Target: the THAP-type domain-containing protein of Acanthoscelides obtectus, possibly a single domain of it: MVESCSAVNCCNSRRKDVIMKFHRIPRYPNMRKLWLHAIRRENFTPSTTTVICEKHFTPEDYEVSVHGNKVLKKVAVPSVFDFPAQVYFHL

Starting antibody Fv, with VH and VL each numbered sequentially: VH: QVQLVQSGAEVKKPGASVKLSCKASGYTFGNRGMHWVRQAPGQSLEWLGWIQLASGEKQYSQKFQDRVTITRDTSARTSYMELSSLRSGDTAVYFCARGMLPMPQSILEYWGKGTLVTVSS VL: DIQMTQSPDSLAVSLGERATINCKSSQSLLNSKFDIEQLAWYQQKPGQPPKVLIYWASDRESGVPDRFSASGSGTDFTLTISSLQAADVAVYYCHQSLKAPQTFGQGTKVEIK

Predicted complex (target, then binder):
């Protein structure tokens, strides 16, 4: 079981009893680079199962699809993290 | 939907200071940035500076570095911009704009309606 | 400072015709760390704040009509309105976000002929 959030200091994982969205790292190269930068994990190489949970996004990062589902905007980059202050400045 | 609510218009005399506010409504600040940009009547946009809303890291335009102070209060979800030693050339509409990204290299995605500051003798 | 120069300063175009605005920067706007052109286009109508149309030189913001398109890289950038409508009467600005101070072009006023 399978997907746990890869953000620093986040222990959320996908479970049947938890209503929470999990998002894969984008495959598009510039978005992928932006997400990896925003996550700020040293020597991090995401896999096809690497996910970031919804708590790392803000409500305006989402839109409603034609099917009525809440989905991330294509431009969305995770922005809500609990980093130590020095991590914000080293990159 | 993000709304940036800015403080009301101000009239100041040369030499005074002004402190403007920009409150984010309905959403968490996150690790994004707030930019401050002004526009003199009939002129282009002029960037004043940026603050990282989580860390408090700042960049100022060198032109304004001696006179501008940008701060934020995360609990109030408000950014402030103070400009000192006002002169008539500082008459402008002052906008706050939230950046899409945590770093200053970002588009200005959401803009406040602006605050008119008039400096007259 | 990176200088941003737009051309023309003003432009009169008949309804339904193409409007083309150019922007030149004094330095490359490529952010090589992210492989992103740090160039955006904004529309501003009287009494309103600017509204982003295009980011990263060519990507259209959500809700922006398809008649707006943009291209360019390095130092030369173009905004095109393929079929001008009355609602497109505004001033358009290019903006570089690569280096402080971030800078805007002088603006291009688009009017109906």
């Amino acid at each position: 079981m399978v997907e746990s959030c890869s953000a620093v200091n986040c222990c959320n994982s996908r479970r049947k009893d938890v209503i929470m969205k999990f998002h894969r790292i984008p495959r598009y190269p510039n978005m992928r680079k932006l997400w990896l930068h925003a996550i700020r994990r040293e020597n991090f190489t995401p896999s096809t199962t690497t996910v970031i949970c919804e708590k790392h996004f803000t409500p305006e990062d989402y839109e409603v699809s034609v099917h009525g589902n809440k989905v991330l905007k294509k431009v969305a980059v995770p922005s809500v993290f609990d980093f130590p202050a020095q991590v914000y400045f080293h990159l | 939907q993000v709304q940036l609510v800015q403080s009301g218009a101000e009239v100041k005399k040369p030499g005074a200071s002004v402190k403007l506010s920009c409150k984010a409504s309905g959403y968490t600040f996150g690790n994004r940035g707030m930019h401050w940009v002004r526009q003199a009547p009939g002129q282009s946009l002029e960037w004043l500076g940026w603050i990282q809303l989580a860390s408090g890291e700042k960049q100022y335009s060198q032109k304004f570095q001696d006179r501008v102070t940008i701060t934020r209060d995360t609990s109030a979800r408000t950014s402030y911009m103070e400009l000192s030693s006002l002169r008539s050339g500082d008459t402008a509409v002052y906008f706050c704009a939230r950046g899409m990204l945590p770093m200053p290299q970002s588009i200005l995605e959401y803009w406040g309606k602006g605050t008119l500051v008039t400096v007259s003798s | 400072d990176i200088q941003m120069t737009q051309s023309p300063d003003s432009l009169a175009v008949s309804l339904g015709e193409r409007a083309t605005i150019n922007c030149k920067s004094s330095q490359s706007l490529l952010n090589s760390k992210f492989d992103i052109e740090q160039l955006a286009w904004y529309q501003q109508k009287p009494g309103q704040p600017p509204k982003v149309l295009i980011y990263w030189a060519s990507d259209r913001e959500s809700g922006v009509p398809d008649r707006f398109s943009a291209s360019g890289s390095g130092t030369d950038f173009t905004l095109t309105i393929s079929s001008l409508q009355a609602a497109d009467v505004a001033v358009y600005y290019c903006h570089q976000s690569l280096k402080a101070p971030q800078t805007f072009g002088q603006g291009t006023k688009v009017e109906i002929k």

All structures and binding outcomes described here were computed, and none was checked by experiment.

## Mutant 1: VH R32Q + R98H

With VH R32Q + R98H, the modelled interaction got weaker. The mutations removed arginines from CDR-H1 and CDR-H3. Neither the starting antibody nor the mutant settled into a reliable binding position, so no contact could explain the difference.

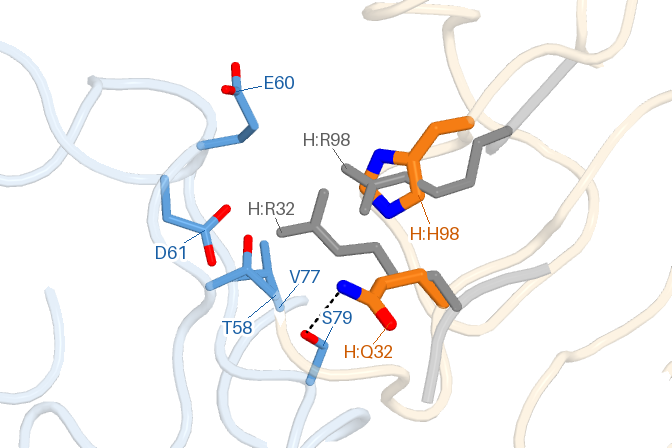
VH R32Q + R98H near target T58, E60, D61, V77 and S79, with old side chains in gray, new ones in orange and target residues in blue. Throughout, dashed lines are the polar contacts of just the one model drawn; the text follows the consensus of the predictions, so the two can differ.

## Mutant 2: VH R98L + VL F34H

VH R98L + VL F34H was predicted to be damaging. Leucine replaced a charge in CDR-H3, and histidine made an aromatic position in CDR-L1 more polar. The complex remained too uncertain to interpret, and the starting antibody stayed the parent sequence.

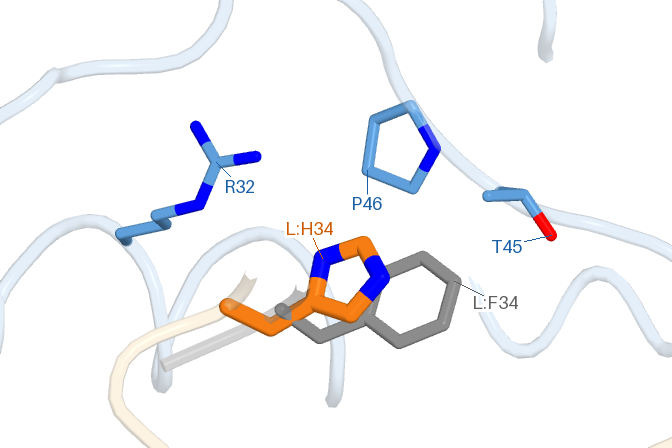
VL F34H with target R32, T45 and P46, the old binder superimposed on the new pose.

## Mutant 3: VH G33F + M100L

VH G33F + M100L made the modelled interaction stronger. A defined binding position emerged, in which L100 of CDR-H3 rested against target V75, a natural pairing of two aliphatic side chains. VH F33, in CDR-H1, made no consistent target contact. It may have helped by shaping the loops, but the two contributions could not be separated. This mutant became the parent sequence.

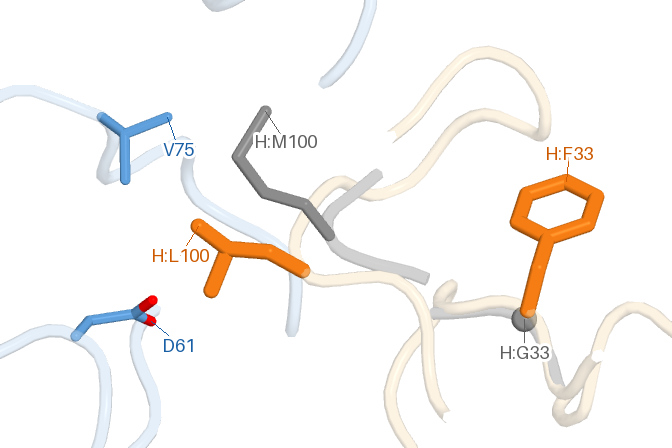
VH M100L and G33F with target D61 and V75.

## Mutant 4: VH L100F + VL Y55L

The modelled interaction weakened with VH L100F + VL Y55L. Both original residues lay against target V75. The larger VH F100 also reached target D61, K73 and A76, while L55 in the VL framework only grazed V75. The antibody shifted, so that VL D35 and I36 met target K33 and VL F34 lost it. VH V2 and P102 also left target E60 and V77, respectively. A wider reach at one position evidently did not ensure a better overall fit.

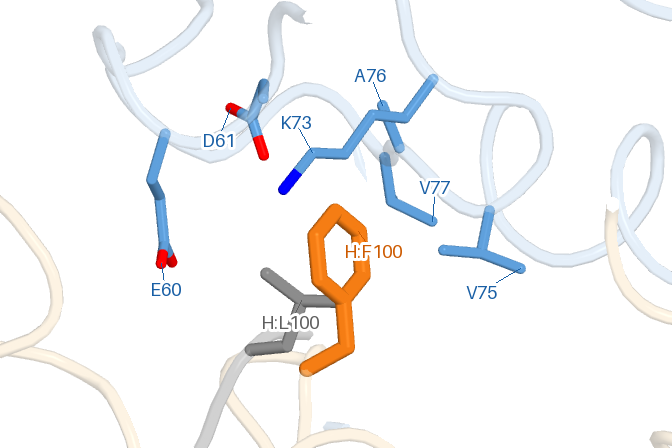
VH L100F with target E60, D61, K73, V75, A76 and V77.

## Mutant 5: VH R32D + VL F34L

VH R32D + VL F34L was predicted to be severely damaging. In the parent sequence, VH R32 hydrogen-bonded to target T58 and formed salt bridges with E60 and D61, while VL F34 lay against the helical target residues K33, L34 and H37. The mutant had no dependable binding position. Aspartate would probably be repelled by the acidic pair, and leucine lacks a flat ring to cover the helix. Either could have been responsible.

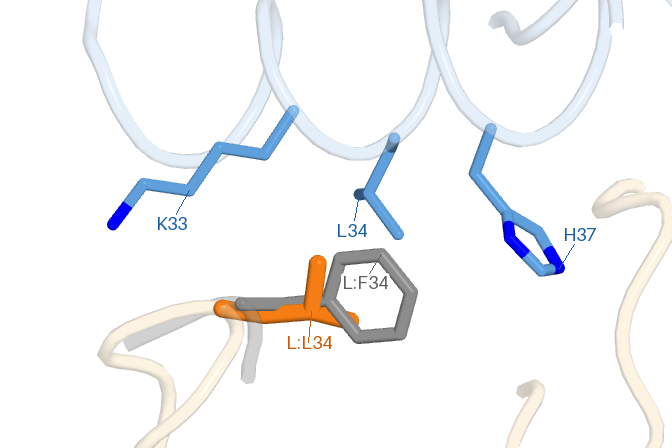
VL F34L with target K33, L34 and H37, the mutant superimposed on the earlier design's pose.

## Mutant 6: VH N31S + VL Y55W

VH N31S + VL Y55W gave a weaker modelled interaction. In CDR-H1, serine kept the backbone hydrogen bond to target S79 and traded asparagine's packing for another hydrogen bond to the S79 backbone. VL W55 met target V75 just as tyrosine had. These modest differences did not clearly account for the decline.

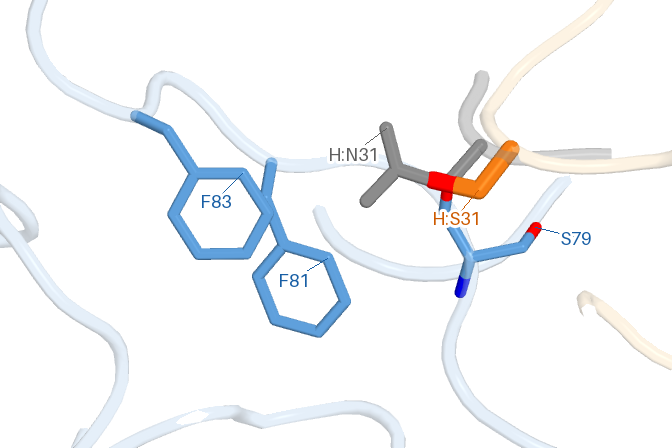
VH N31S with target S79, F81 and F83.

## Mutant 7: VL F34R

On its own, VL F34R made the modelled interaction much weaker. Phenylalanine had covered target K33, L34 and H37, and with arginine the antibody could no longer be placed reliably. This isolated the importance of VL position 34. A hydrophobic ring probably suits target L34 and the carbon chain of K33, whereas arginine brings a positive charge close to that lysine.

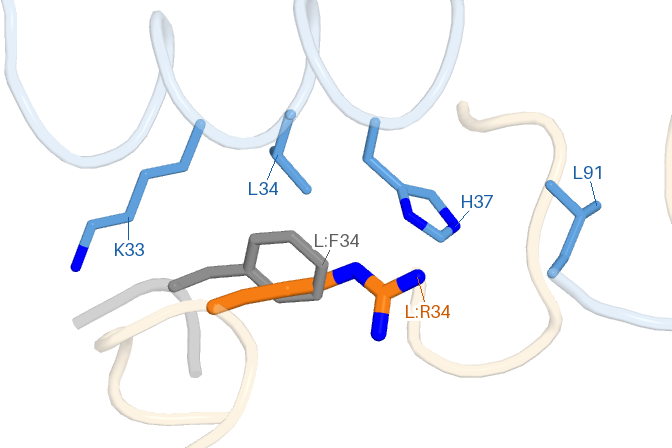
VL F34R with target K33, L34, H37 and L91.

## Mutant 8: VL Y55G + W56Y

For VL Y55G + W56Y, the prediction was heavy damage. Y55 had touched target V75, and W56 of CDR-L2 had spanned target M31, L34 and V75. Removing one ring and shrinking the other left no well-defined complex, probably because too little nonpolar surface remained to cover this hydrophobic patch.

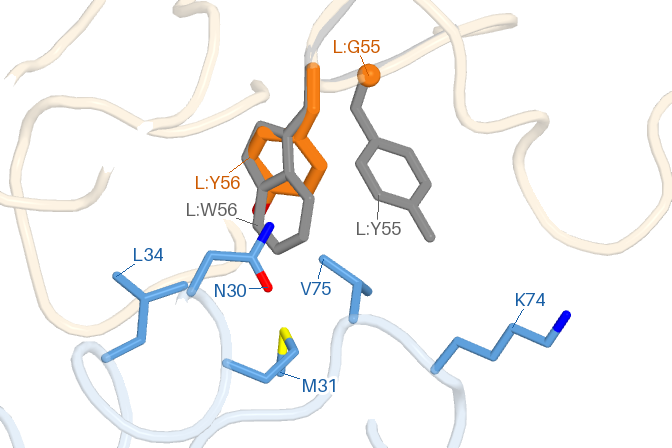
VL W56Y and Y55G with target N30, M31, L34, K74 and V75, the mutant superimposed on the earlier design's pose.

## Mutant 9: VH L101G + Y110W

VH L101G + Y110W weakened the modelled interaction. Both positions lie in CDR-H3. Glycine gave up leucine's contact with target V77, while W110, like the tyrosine before it, only brushed target E60 and K73. Lost packing or a more flexible loop at position 101 seemed the likelier cause.

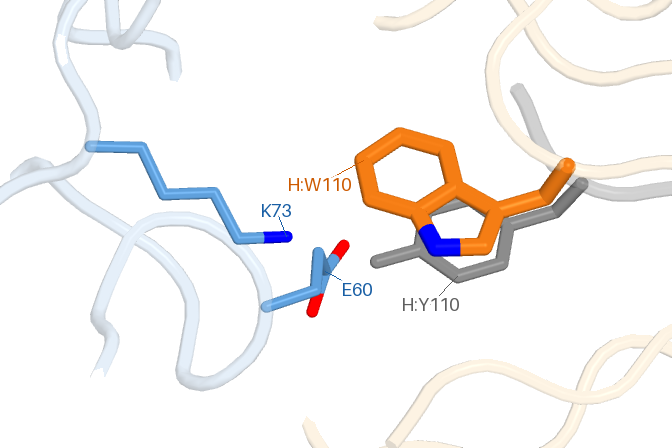
VH Y110W with target E60 and K73.

## Mutant 10: VL F34H + D35W

The modelled interaction became far weaker with VL F34H + D35W. D35 had only skimmed target N30 and K33, whereas F34 had been well seated on the target helix. No reliable binding position survived. Histidine's smaller, polar ring may be a poor substitute for phenylalanine, although the bulky tryptophan could also have disturbed CDR-L1.

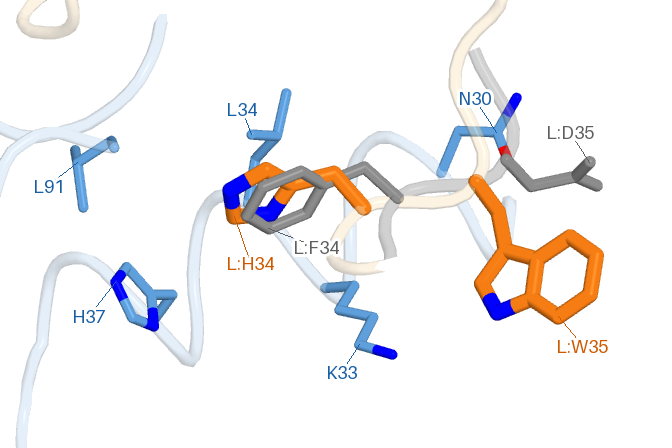
VL F34H and D35W with target N30, K33, L34, H37 and L91.

## Mutant 11: VH M103Q + VL F34E

VH M103Q + VL F34E was predicted to be highly damaging. Both M103, in CDR-H3, and VL F34 had contacted target L34, and with polar replacements the complex lost its defined arrangement. Glutamate might in principle pair with target K33, but hydrophobic cover for the neighbouring leucine appeared to matter more.

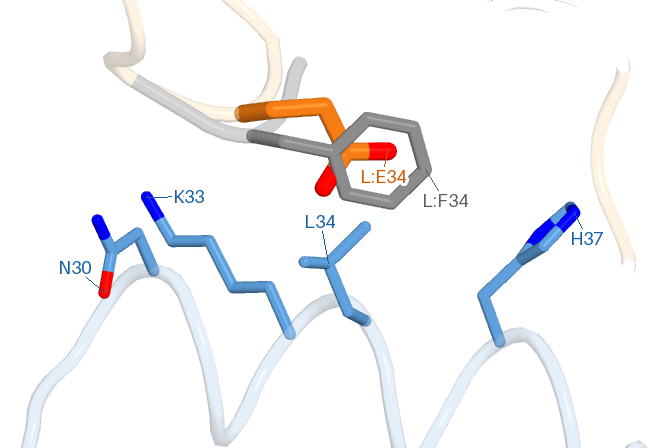
VL F34E with target N30, K33, L34 and H37, the mutant superimposed on the earlier design's pose.

## Mutant 12: VH L101T + Y110R

VH L101T + Y110R was predicted to be tolerated, with essentially no change. Threonine kept light contact with target V75 and V77 in place of leucine's packing on V77. Arginine lost tyrosine's marginal contacts with target E60 and K73. This suggested that VH position 110 was peripheral and that position 101 could accept a smaller side chain. The parent sequence was retained.

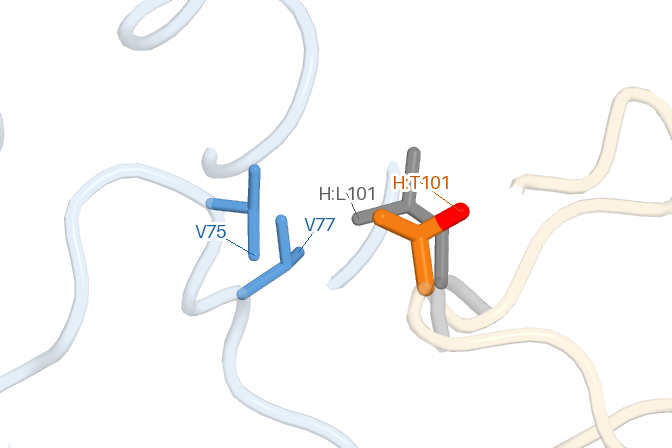
VH L101T with target V75 and V77.

## Mutant 13: VH Y110W + VL I36F

VH Y110W + VL I36F left the modelled interaction about the same. In CDR-L1, phenylalanine extended isoleucine's contact with target N30 to M31 and L34. VH W110 now leaned on target E60, and VH T28 reached target V80. The extra contacts brought no predicted advantage, and neither mutation was kept.

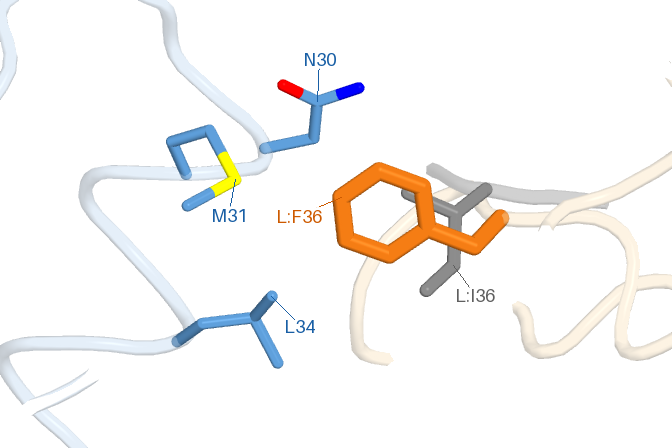
VL I36F with target N30, M31 and L34.

## Mutant 14: VH L100V + VL F34S

VH L100V + VL F34S sharply weakened the modelled interaction. Smaller side chains replaced the leucine on target V75 and the ring on target K33, L34 and H37, and the binding position became uncertain. The result fitted the earlier substitutions of VL F34, though the shorter valine may have contributed.

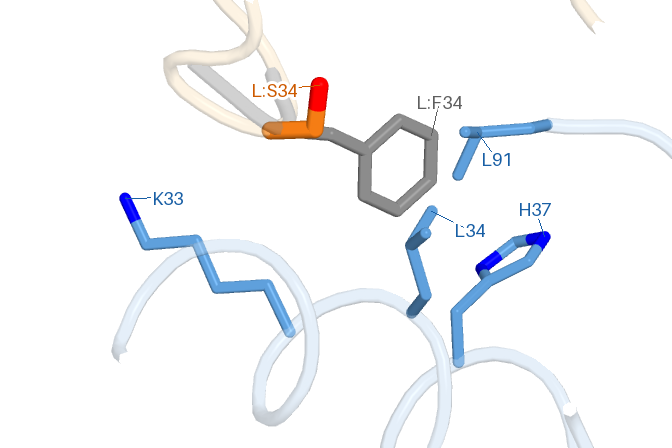
VL F34S with target K33, L34, H37 and L91.

## Mutant 15: VH N31K

The single mutation VH N31K was predicted to be advantageous. Asparagine had packed against target S79 and shared a backbone hydrogen bond with it, whereas lysine scarcely touched it. Elsewhere, VH L100 gained target D61, K73 and A76, and VH L101 lost V77. The benefit may have come from this resettling of CDR-H3 or from added positive charge near the acidic target E60 and D61. VH K31 joined the parent sequence.

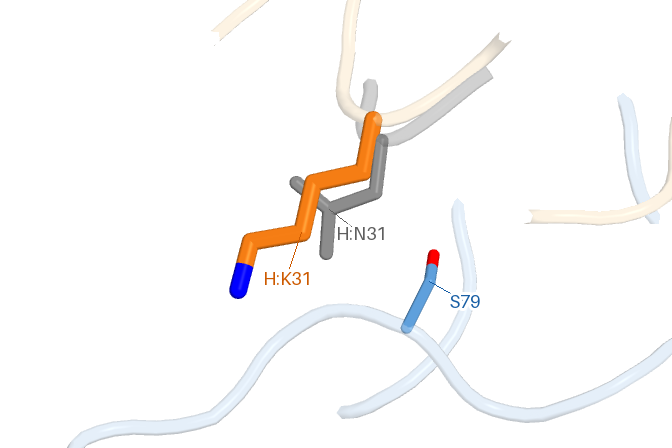
VH N31K with target S79, the old binder superimposed on the new pose.

## Mutant 16: VL K33E

With VL K33E, the modelled interaction was much weaker. This CDR-L1 lysine had hydrogen-bonded to target H37 and packed against it, but glutamate made only glancing contact with target K33 and H37. VH L100 also lost target E60, D61 and K73. New contacts from VH R32 to target E60 and S79, and from VH L101 to V77, did not compensate. Lysine's reach and its ability to donate a hydrogen bond probably helped hold the antibody on the helix.

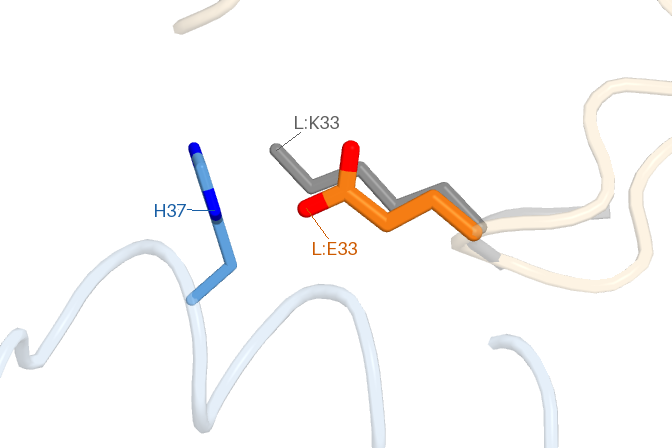
VL K33E with target H37.

## Mutant 17: VH L101G + VL A100S

VH L101G + VL A100S was predicted to be strongly damaging. Glycine removed the contact that VH L101 now made with target V75, while VL position 100, in CDR-L3, had no consistent target contact before or after. VH L100 lost target A76, and VL K33 lost its packing on target H37. These losses were not offset by new salt bridges from VH R32 to target E60 and VH E109 to target K73. As in mutant 9, glycine may have left CDR-H3 too loose.

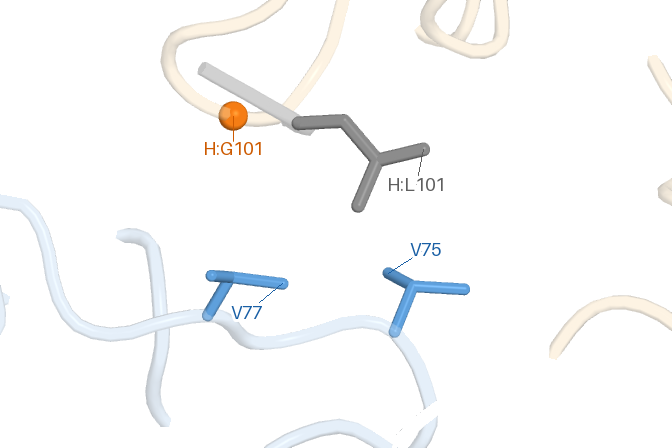
VH L101G with target V75 and V77.

## Mutant 18: VH G30L + R32Y

VH G30L + R32Y strengthened the modelled interaction. Arginine's hydrogen bond to target T58 and salt bridge with D61 gave way to a tyrosine that packed against E60 and hydrogen-bonded to it. VH L30, like glycine, made no steady contact. The antibody shifted: VH T28 and K31 engaged target T58, T28 gained a backbone hydrogen bond with E60, and VH V2, R98 and L100 lost their contacts with E60. CDR-H1 thus appeared to take over the acidic site, though neither mutation could be credited alone. Both were kept.

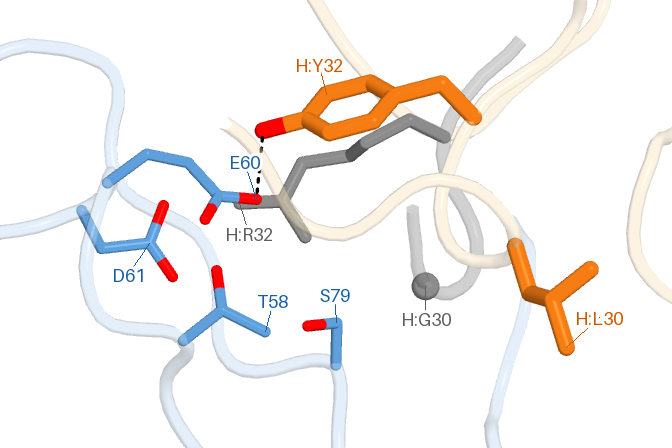
VH R32Y and G30L with target T58, E60, D61 and S79.

## What the predictions favored

Mutant 18 was the best design overall, carrying VH G30L + N31K + R32Y + G33F + M100L and an unchanged VL. Its modelled interaction was far stronger than the starting antibody's, although confidence in the interface was only moderate.

Final sequence: VH: QVQLVQSGAEVKKPGASVKLSCKASGYTFLKYFMHWVRQAPGQSLEWLGWIQLASGEKQYSQKFQDRVTITRDTSARTSYMELSSLRSGDTAVYFCARGLLPMPQSILEYWGKGTLVTVSS VL: DIQMTQSPDSLAVSLGERATINCKSSQSLLNSKFDIEQLAWYQQKPGQPPKVLIYWASDRESGVPDRFSASGSGTDFTLTISSLQAADVAVYYCHQSLKAPQTFGQGTKVEIK

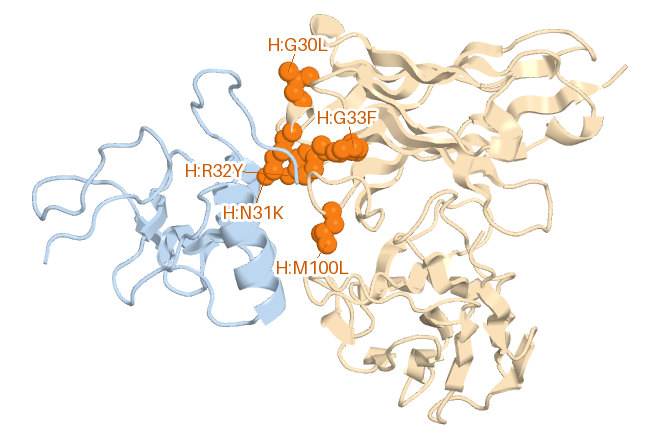
The final complex, with the target in pale blue, the binder in pale orange and side chains that differ from the start as orange spheres.

The predictions favored hydrophobic and aromatic cover for the target helix bearing M31, L34 and H37, and for the loop residue V75. VL F34 and W56, supported by VL I36 and VH L101, covered the helix, while VL Y55 and VH L100 met V75. VL K33 lay against target H37. At the edges, VL D59 paired with target K74, and VH Q52, P102 and M103 engaged target H90 and L91.

At target T58, E60 and D61, they favored hydrogen-bond donors and a well-placed positive charge. VH K31 formed salt bridges with both acids, and VH T28 and Y32 hydrogen-bonded to E60, so arginine at VH position 32 was not required.

The clearest mutations to avoid were VL F34R and VL K33E, each predicted to be very damaging alone. Paired mutations also argued against other replacements of VL F34, shrinking the VL Y55 and W56 pair, glycine at VH position 101 and an acid at VH position 32. Larger rings that merely added contacts brought no predicted gain.